User: What chemical problem does a binder face on the cellobiose-specific EIIB component of the PTS system?

The target sequence: MAERTIMLVCAAGMSTSLLVSKMQKAAEAEGIDADIFATAASDADAKLAEKNPDILMLGPQVRYMLSDFQKRVDIPVEVINMQDYGMMNGEKVLKEAEASIAKAN

The starting design, a 90-residue minibinder: SNDENLEGYSKEEKAVRISYIIYKMAVKDLDNEKKLDKVAKKGAKIFKKNGLNISEKEVRKALKAAKKAGKGSKFYAKLLAVLEELVAKQ

Co-folded model of the target and the binder:
Amino acid sequence: MAERTIMLVCAAGMSTSLLVSKMQKAAEAEGIDADIFATAASDADAKLAEKNPDILMLGPQVRYMLSDFQKRVDIPVEVINMQDYGMMNGEKVLKEAEASIAKAN
Amino acid sequence: SNDENLEGYSKEEKAVRISYIIYKMAVKDLDNEKKLDKVAKKGAKIFKKNGLNISEKEVRKALKAAKKAGKGSKFYAKLLAVLEELVAKQ
Repeated sequence: MAERTIMLVCAAGMSTSLLVSKMQKAAEAEGIDADIFATAASDADAKLAEKNPDILMLGPQVRYMLSDFQKRVDIPVEVINMQDYGMMNGEKVLKEAEASIAKAN
Repeated sequence: SNDENLEGYSKEEKAVRISYIIYKMAVKDLDNEKKLDKVAKKGAKIFKKNGLNISEKEVRKALKAAKKAGKGSKFYAKLLAVLEELVAKQ
């Protein structure tokens, strides 16, 4: 069981699979025990209930959902930095997620 | 030249990366319509080099919609959403 769970929400089509893979590799390299996954916005409520993540990270294209998610959950909800998302910089996205989880605790 | 050869990427991942490349070119010259026309032409060429038929007119419309949505992250978010939708229809 992972020590922490990071959930990404993207548009349909799971366009973030490469980003998730790069985040997973960064977590392994740093010895971070994290469950990292992405889901489509339409599946987000089901995955929140199933996985109970420590942070919800939104792709830039679904940034309009930020306030709605913040009202519905008690965990940090953030929009992924557009440069990090566009360049698929998994290390930086992971670092931001870790910082936000730490600040919330 | 192939500034961004995205061999091995899915079409969805290509849309994300190419949209970001277009965003970077566009933010230099948001208020210059001739420069945005050049960005649209260059963006369409990058799409075509990566096997995606997104026309210059479609990219230009996406840039117009993005400009109307705002600056910075709002611009990118709208640009990405429009271009991803167009790619999904391929």

Expert: It has to cover greasy methionine and leucine side chains while accommodating the polar and positively charged groups beside them, using mainly its first and fourth helices. The structures and effects described here are expectations from a prediction model, and real binding may differ. Each step changes the binder and is compared with the reference, the best design so far.

User: Is the E12Q, A77R variant predicted to bind more strongly?

Expert: No, far more weakly, and it cannot be placed reliably. Binder E12 only grazes the target, while A77 rests against target R63. An arginine there plausibly brings crowding and repulsion, though the two changes are not separated.

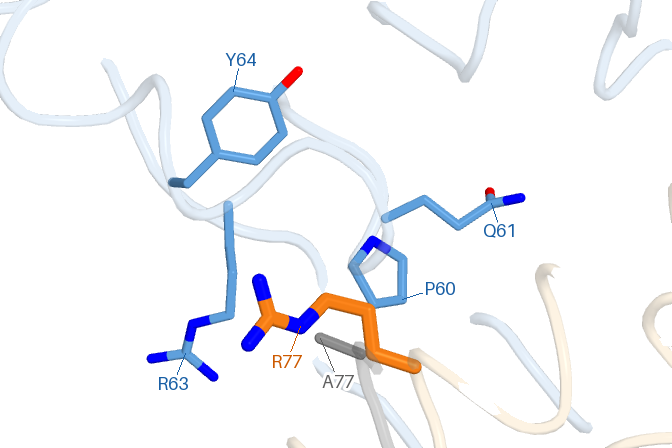
A77R near target P60, Q61, R63 and Y64, with the old side chain gray, the new one orange and target residues blue. The close-ups each come from a single predicted structure, whose polar contacts are dashed; the discussion ignores those that don't recur across predictions.

User: What's the binding verdict on Y23R with S73H?

Expert: Unfavorable: weaker predicted binding, with an uncertain pose. In the reference, binder Y23 lies against target M82 and S73 hydrogen-bonds to target R63. A charge beside methionine, or a bulky ring replacing serine, could be responsible.

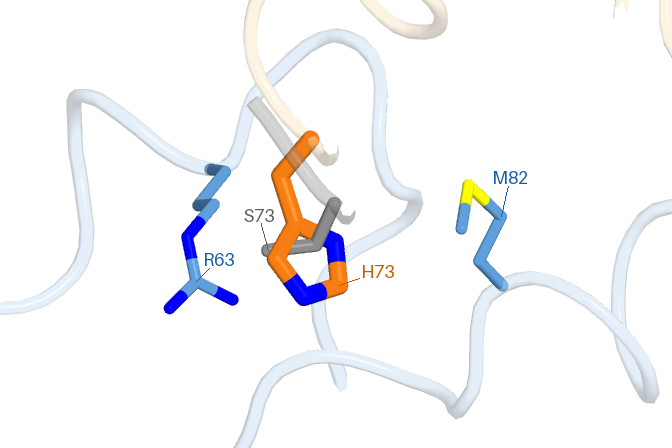
S73H beside target R63 and M82.

User: Does Y20I with L80F bind less well than the reference?

Expert: Yes, far less well in the prediction, which finds no dependable pose. Binder Y20 spans target M82, Q83, G86 and M87, and L80 meets target Q61 and Y85. Both replacements are hydrophobic, suggesting that shape matters as well as greasiness.

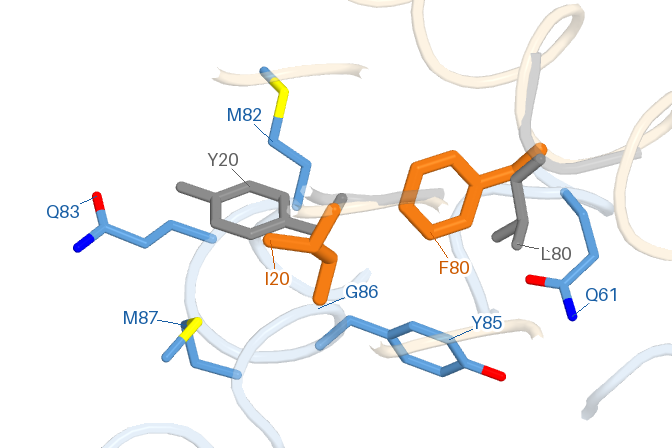
Y20I and L80F laid onto the reference pose, near target Q61, M82, Y85 and M87.

User: Is the combination Y9E, Y20D and Y23R affinity-enhancing, affinity-reducing or neutral?

Expert: Strongly affinity-reducing, as modelled, and its placement is unresolved. These binder tyrosines cover target L18, M82 and M87. Charged replacements would probably be costly to bury against such nonpolar side chains.

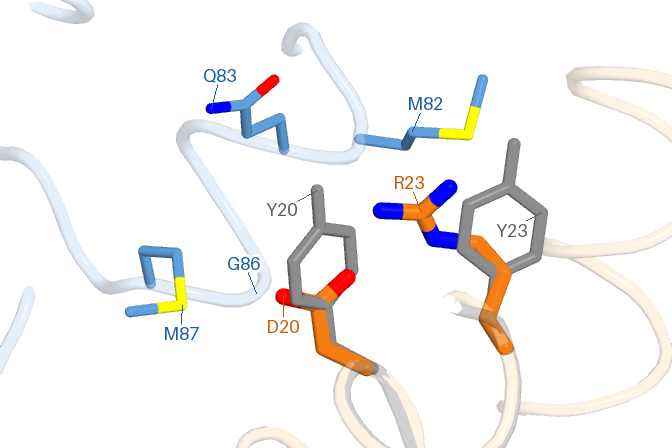
Y20D and Y23R laid onto the reference pose, near target M82, Q83, G86 and M87.

User: Tell me if E13Q with E84D compromises binding.

Expert: Yes, predicted binding is compromised, and the pose becomes doubtful. Binder E13 hydrogen-bonds to the backbone of target L18, and E84 to target S15 and Q61. Glutamine drops the charge and aspartate shortens the reach, either of which might disturb those bonds.

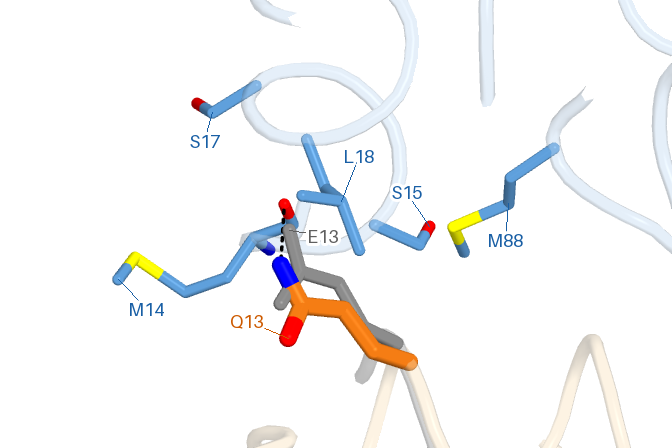
E13Q among target M14, S15, L18 and M88.

User: What verdict would you give E13M with A81V?

Expert: Neutral; computed binding is about flat. Binder M13 gives up the backbone hydrogen bond but still touches target L18 and M88, while V81 meets target Q61 more fully than alanine does. Gains and losses may cancel. The starting design remains the reference.

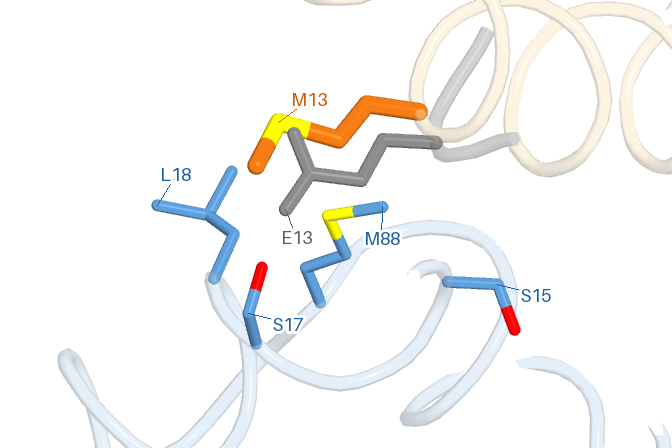
E13M near target S15, L18 and M88.

User: Is S73V with A77G predicted to bind more strongly?

Expert: Yes, far more strongly, and this becomes the reference. Binder V73 trades serine's hydrogen bond for contact with target P60, R63 and M82, a patch whose hydrocarbon surfaces suit valine. G77 leaves target R63 and may let the helix settle closer. Elsewhere, binder A81 meets target Q61, and E13 eases off target L18 and forms a salt bridge with target K22. Neither change can be credited alone.

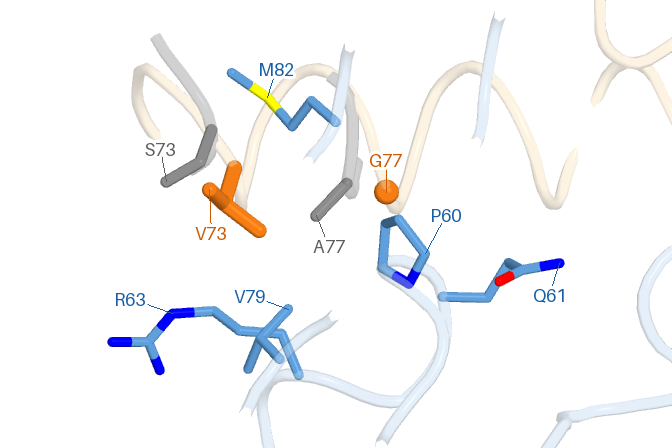
S73V and A77G near target P60, Q61, R63 and M82.

User: What's the verdict on D29Y with K74E?

Expert: Favorable: stronger predicted binding, so both are carried forward. Binder K74 puts a positive charge beside target R63, whereas E74 keeps the contact and adds a salt bridge. Binder E13 also regains contact with target L18. The charge reversal is the likelier explanation, since binder position 29 has no lasting target contact before or after.

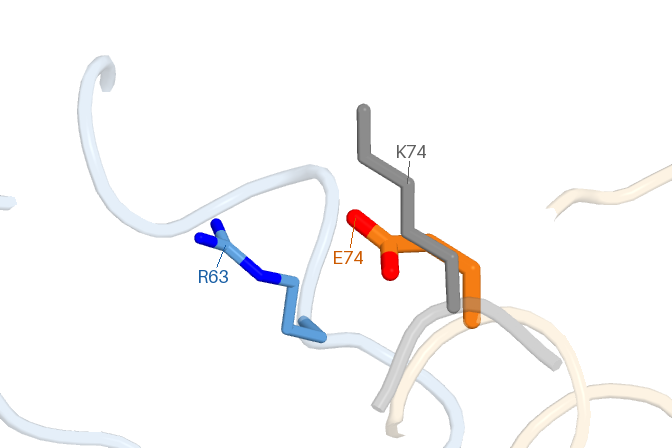
K74E beside target R63.

User: Does the E74L, L80M, E84V variant bind less well than the reference?

Expert: Yes, it is expected to bind far less well, with no trustworthy pose. Nonpolar side chains cannot make binder E74's salt bridge to target R63 or E84's hydrogen bonds to target S15 and Q61. Methionine may also fit target Y85 differently from leucine.

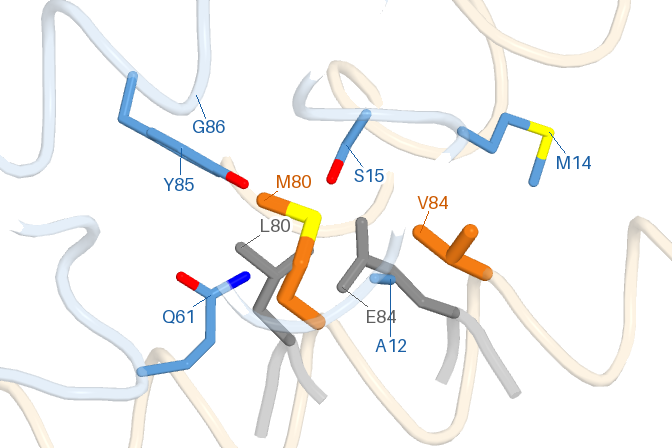
L80M and E84V near target S15, Q61 and Y85.

User: How would you classify R17Y with Y20M?

Expert: Strongly affinity-reducing in the model. Binder Y17 touches target M87 but lacks arginine's hydrogen bond to its backbone. M20 reaches target M87 and loses Q83, and binder E13 loses its salt bridge to target K22. New contacts with target S15 and L18 apparently do not compensate, nor does removing arginine's like charge near target K22.

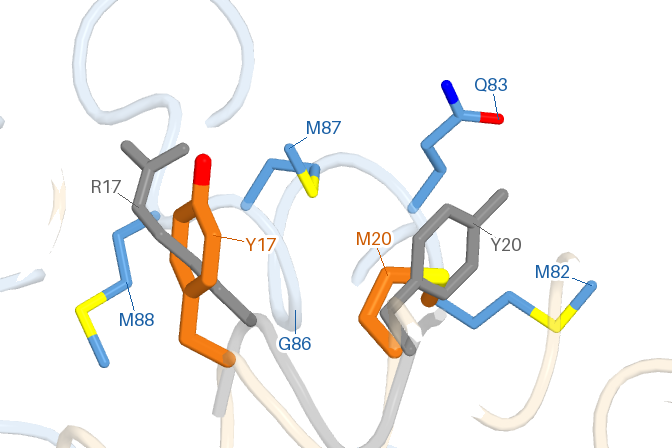
Y20M and R17Y near target M82, Q83, G86 and M87.

User: Does Y23K with E74N compromise binding?

Expert: Yes, predicted binding suffers. Binder K23 still lies against target M82, but uncharged N74 only brushes target R63. That salt bridge disappears, as does the one between binder E13 and target K22, which may account for the decline.

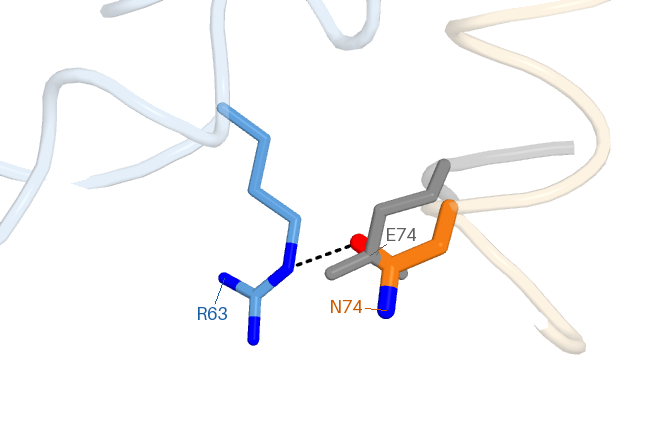
E74N beside target R63.

User: What verdict would you give R17M with E74F?

Expert: Unfavorable; computed binding drops steeply. Binder M17 touches target M87 and M88 without the backbone hydrogen bond, and F74 disengages from the target. Binder Y76 shifts from target P60 to Y85, and L80 leaves target Q61, suggesting that the interface slips without these polar anchors.

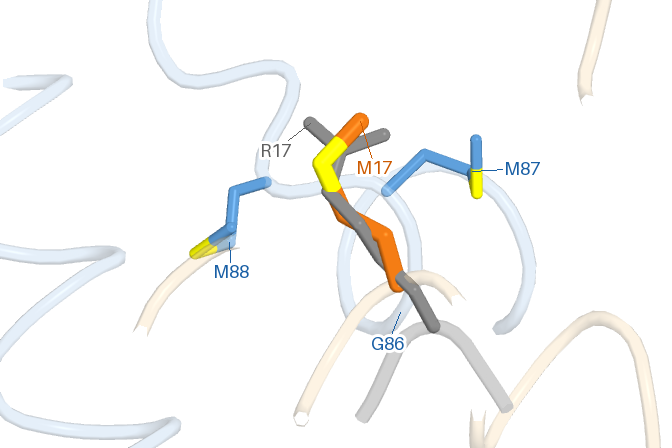
R17M near target G86, M87 and M88.

User: Is the S10P, A81E, E85A variant predicted to bind more strongly?

Expert: Yes, and it becomes the reference. Binder E81 rests against target Q61, which alanine only skims in the preceding design, so its longer, polar side chain may suit that glutamine. Binder positions 10 and 85 make no persistent target contact before or after, so contacts cannot explain any part they play.

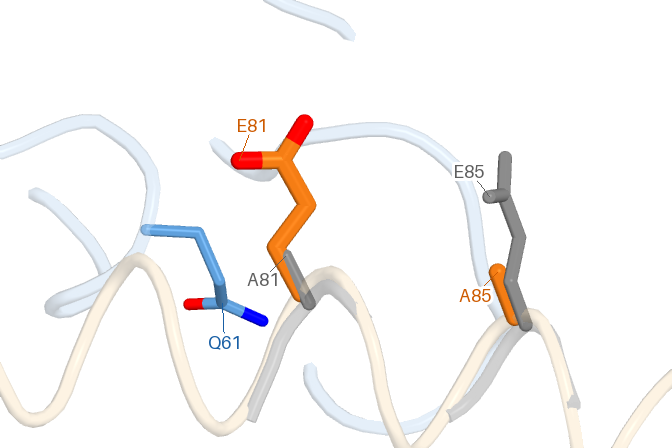
A81E and E85A, with target Q61.

User: What's the binding verdict on E12D with E74Y?

Expert: Unfavorable: weaker binding is expected. Binder position 12 stays marginal to the interface. Y74 lies against target R63 and Y64 but makes no salt bridge, so broader contact seems a poor substitute for charge pairing here.

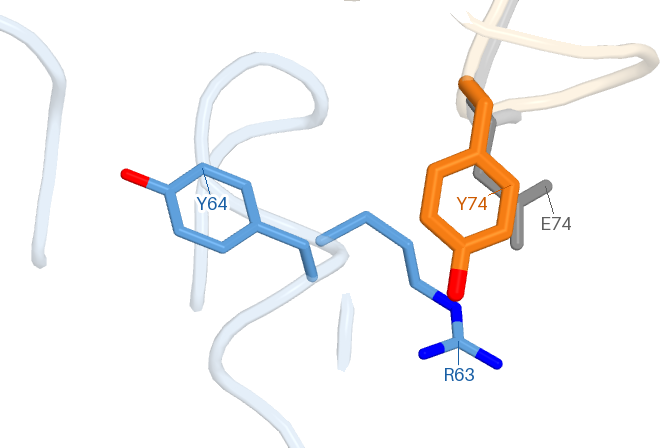
E74Y beside target R63 and Y64.

User: Does V16N with G72F bind less well than the reference?

Expert: Yes, far less well by prediction. Binder N16 keeps valine's contacts with target Y85, G86 and M88 and even adds backbone hydrogen bonds. F72, like glycine, hardly reaches target M82, while binder V73 loses target P60. Burying an amide may cost more than its bonds repay, or replacing glycine may strain the binder's loop.

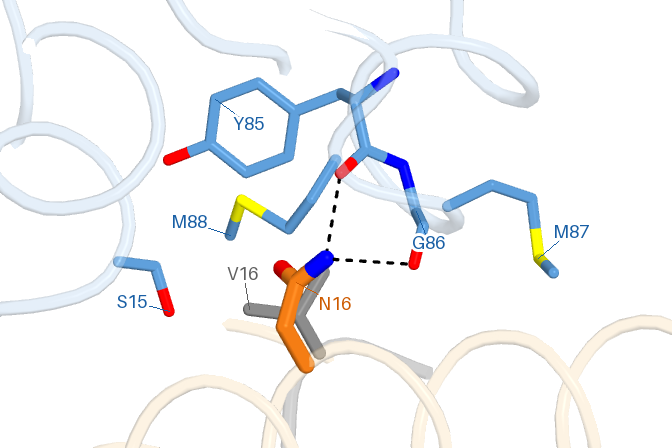
V16N near target Y85, G86 and M88.

User: Is E13V with E84T affinity-enhancing, affinity-reducing or neutral?

Expert: Strongly affinity-reducing, as computed. Binder V13 touches target S15 and L18 but loses M88 and the K22 salt bridge. T84 no longer hydrogen-bonds to target S15 and Q61. Both side chains seem too short for these partners, and new contacts at target G86 and M87 do not rescue them.

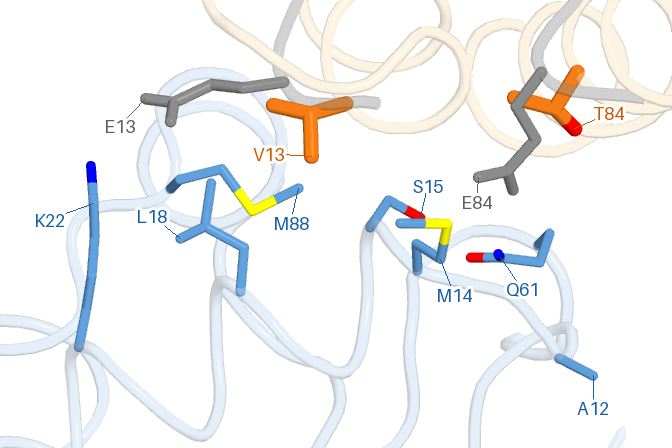
E13V and E84T near target S15, L18, K22, Q61 and M88.

User: Tell me if E12F with Y20H compromises binding.

Expert: Yes, modelled binding is weaker. Binder F12 gains contact with target M14, but H20 keeps only target Q83 and G86. The smaller, more polar ring no longer covers target M82, a plausible source of the loss.

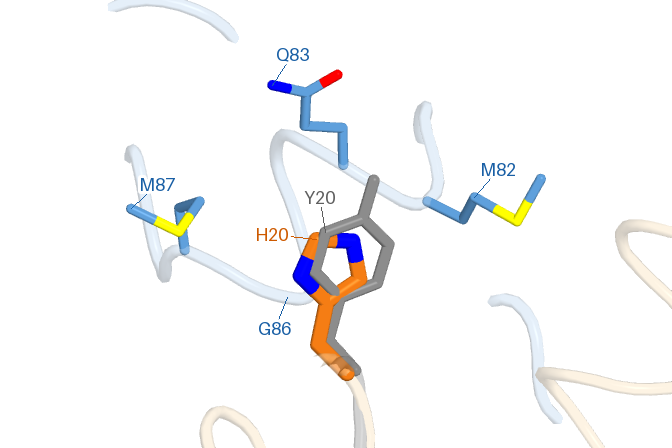
Y20H near target M82, Q83, G86 and M87.

User: Which design is best overall?

Expert: The one carrying S10P, D29Y, S73V, K74E, A77G, A81E and E85A. It is predicted to bind far better than the start, with a confidently modelled interface.

Its sequence: SNDENLEGYPKEEKAVRISYIIYKMAVKYLDNEKKLDKVAKKGAKIFKKNGLNISEKEVRKALKAAKKAGKGVEFYGKLLEVLEALVAKQ

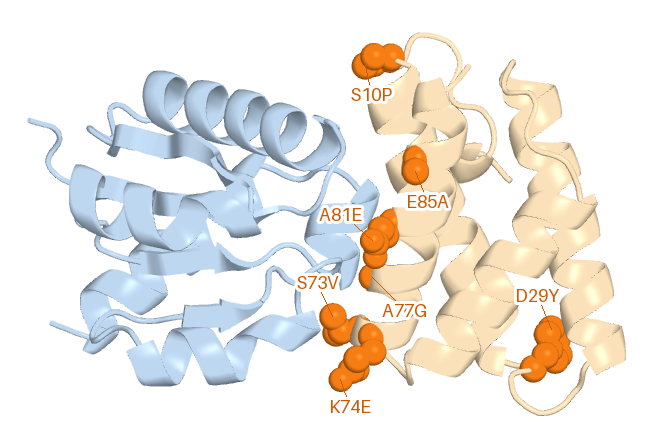
The final complex, with the target pale blue, the binder pale orange and side chains that differ from the start as orange spheres.

User: What does this target want from a binder?

Expert: The predictions favor a nonpolar center held by polar anchors, though the changes come in groups, so individual preferences are inferred. Binder Y20, Y23, V73 and Y76 cover target M82 and its surroundings, while V16 and L80 meet target Y85. Valine at binder 73 together with glycine at 77 gives the largest predicted gain.

Around that center, the favored binder side chains are long and charged: E74 for target R63, E13 for target K22, E84 for target S15 and Q61, E81 beside target Q61, and R17 for the backbone of target M87.

The predictions argue against positive charge near target R63, replacing binder Y20, making V16 polar, shortening E84, or swapping E74 or R17 for hydrophobic side chains. Extra contact appears to help little when it costs an existing anchor.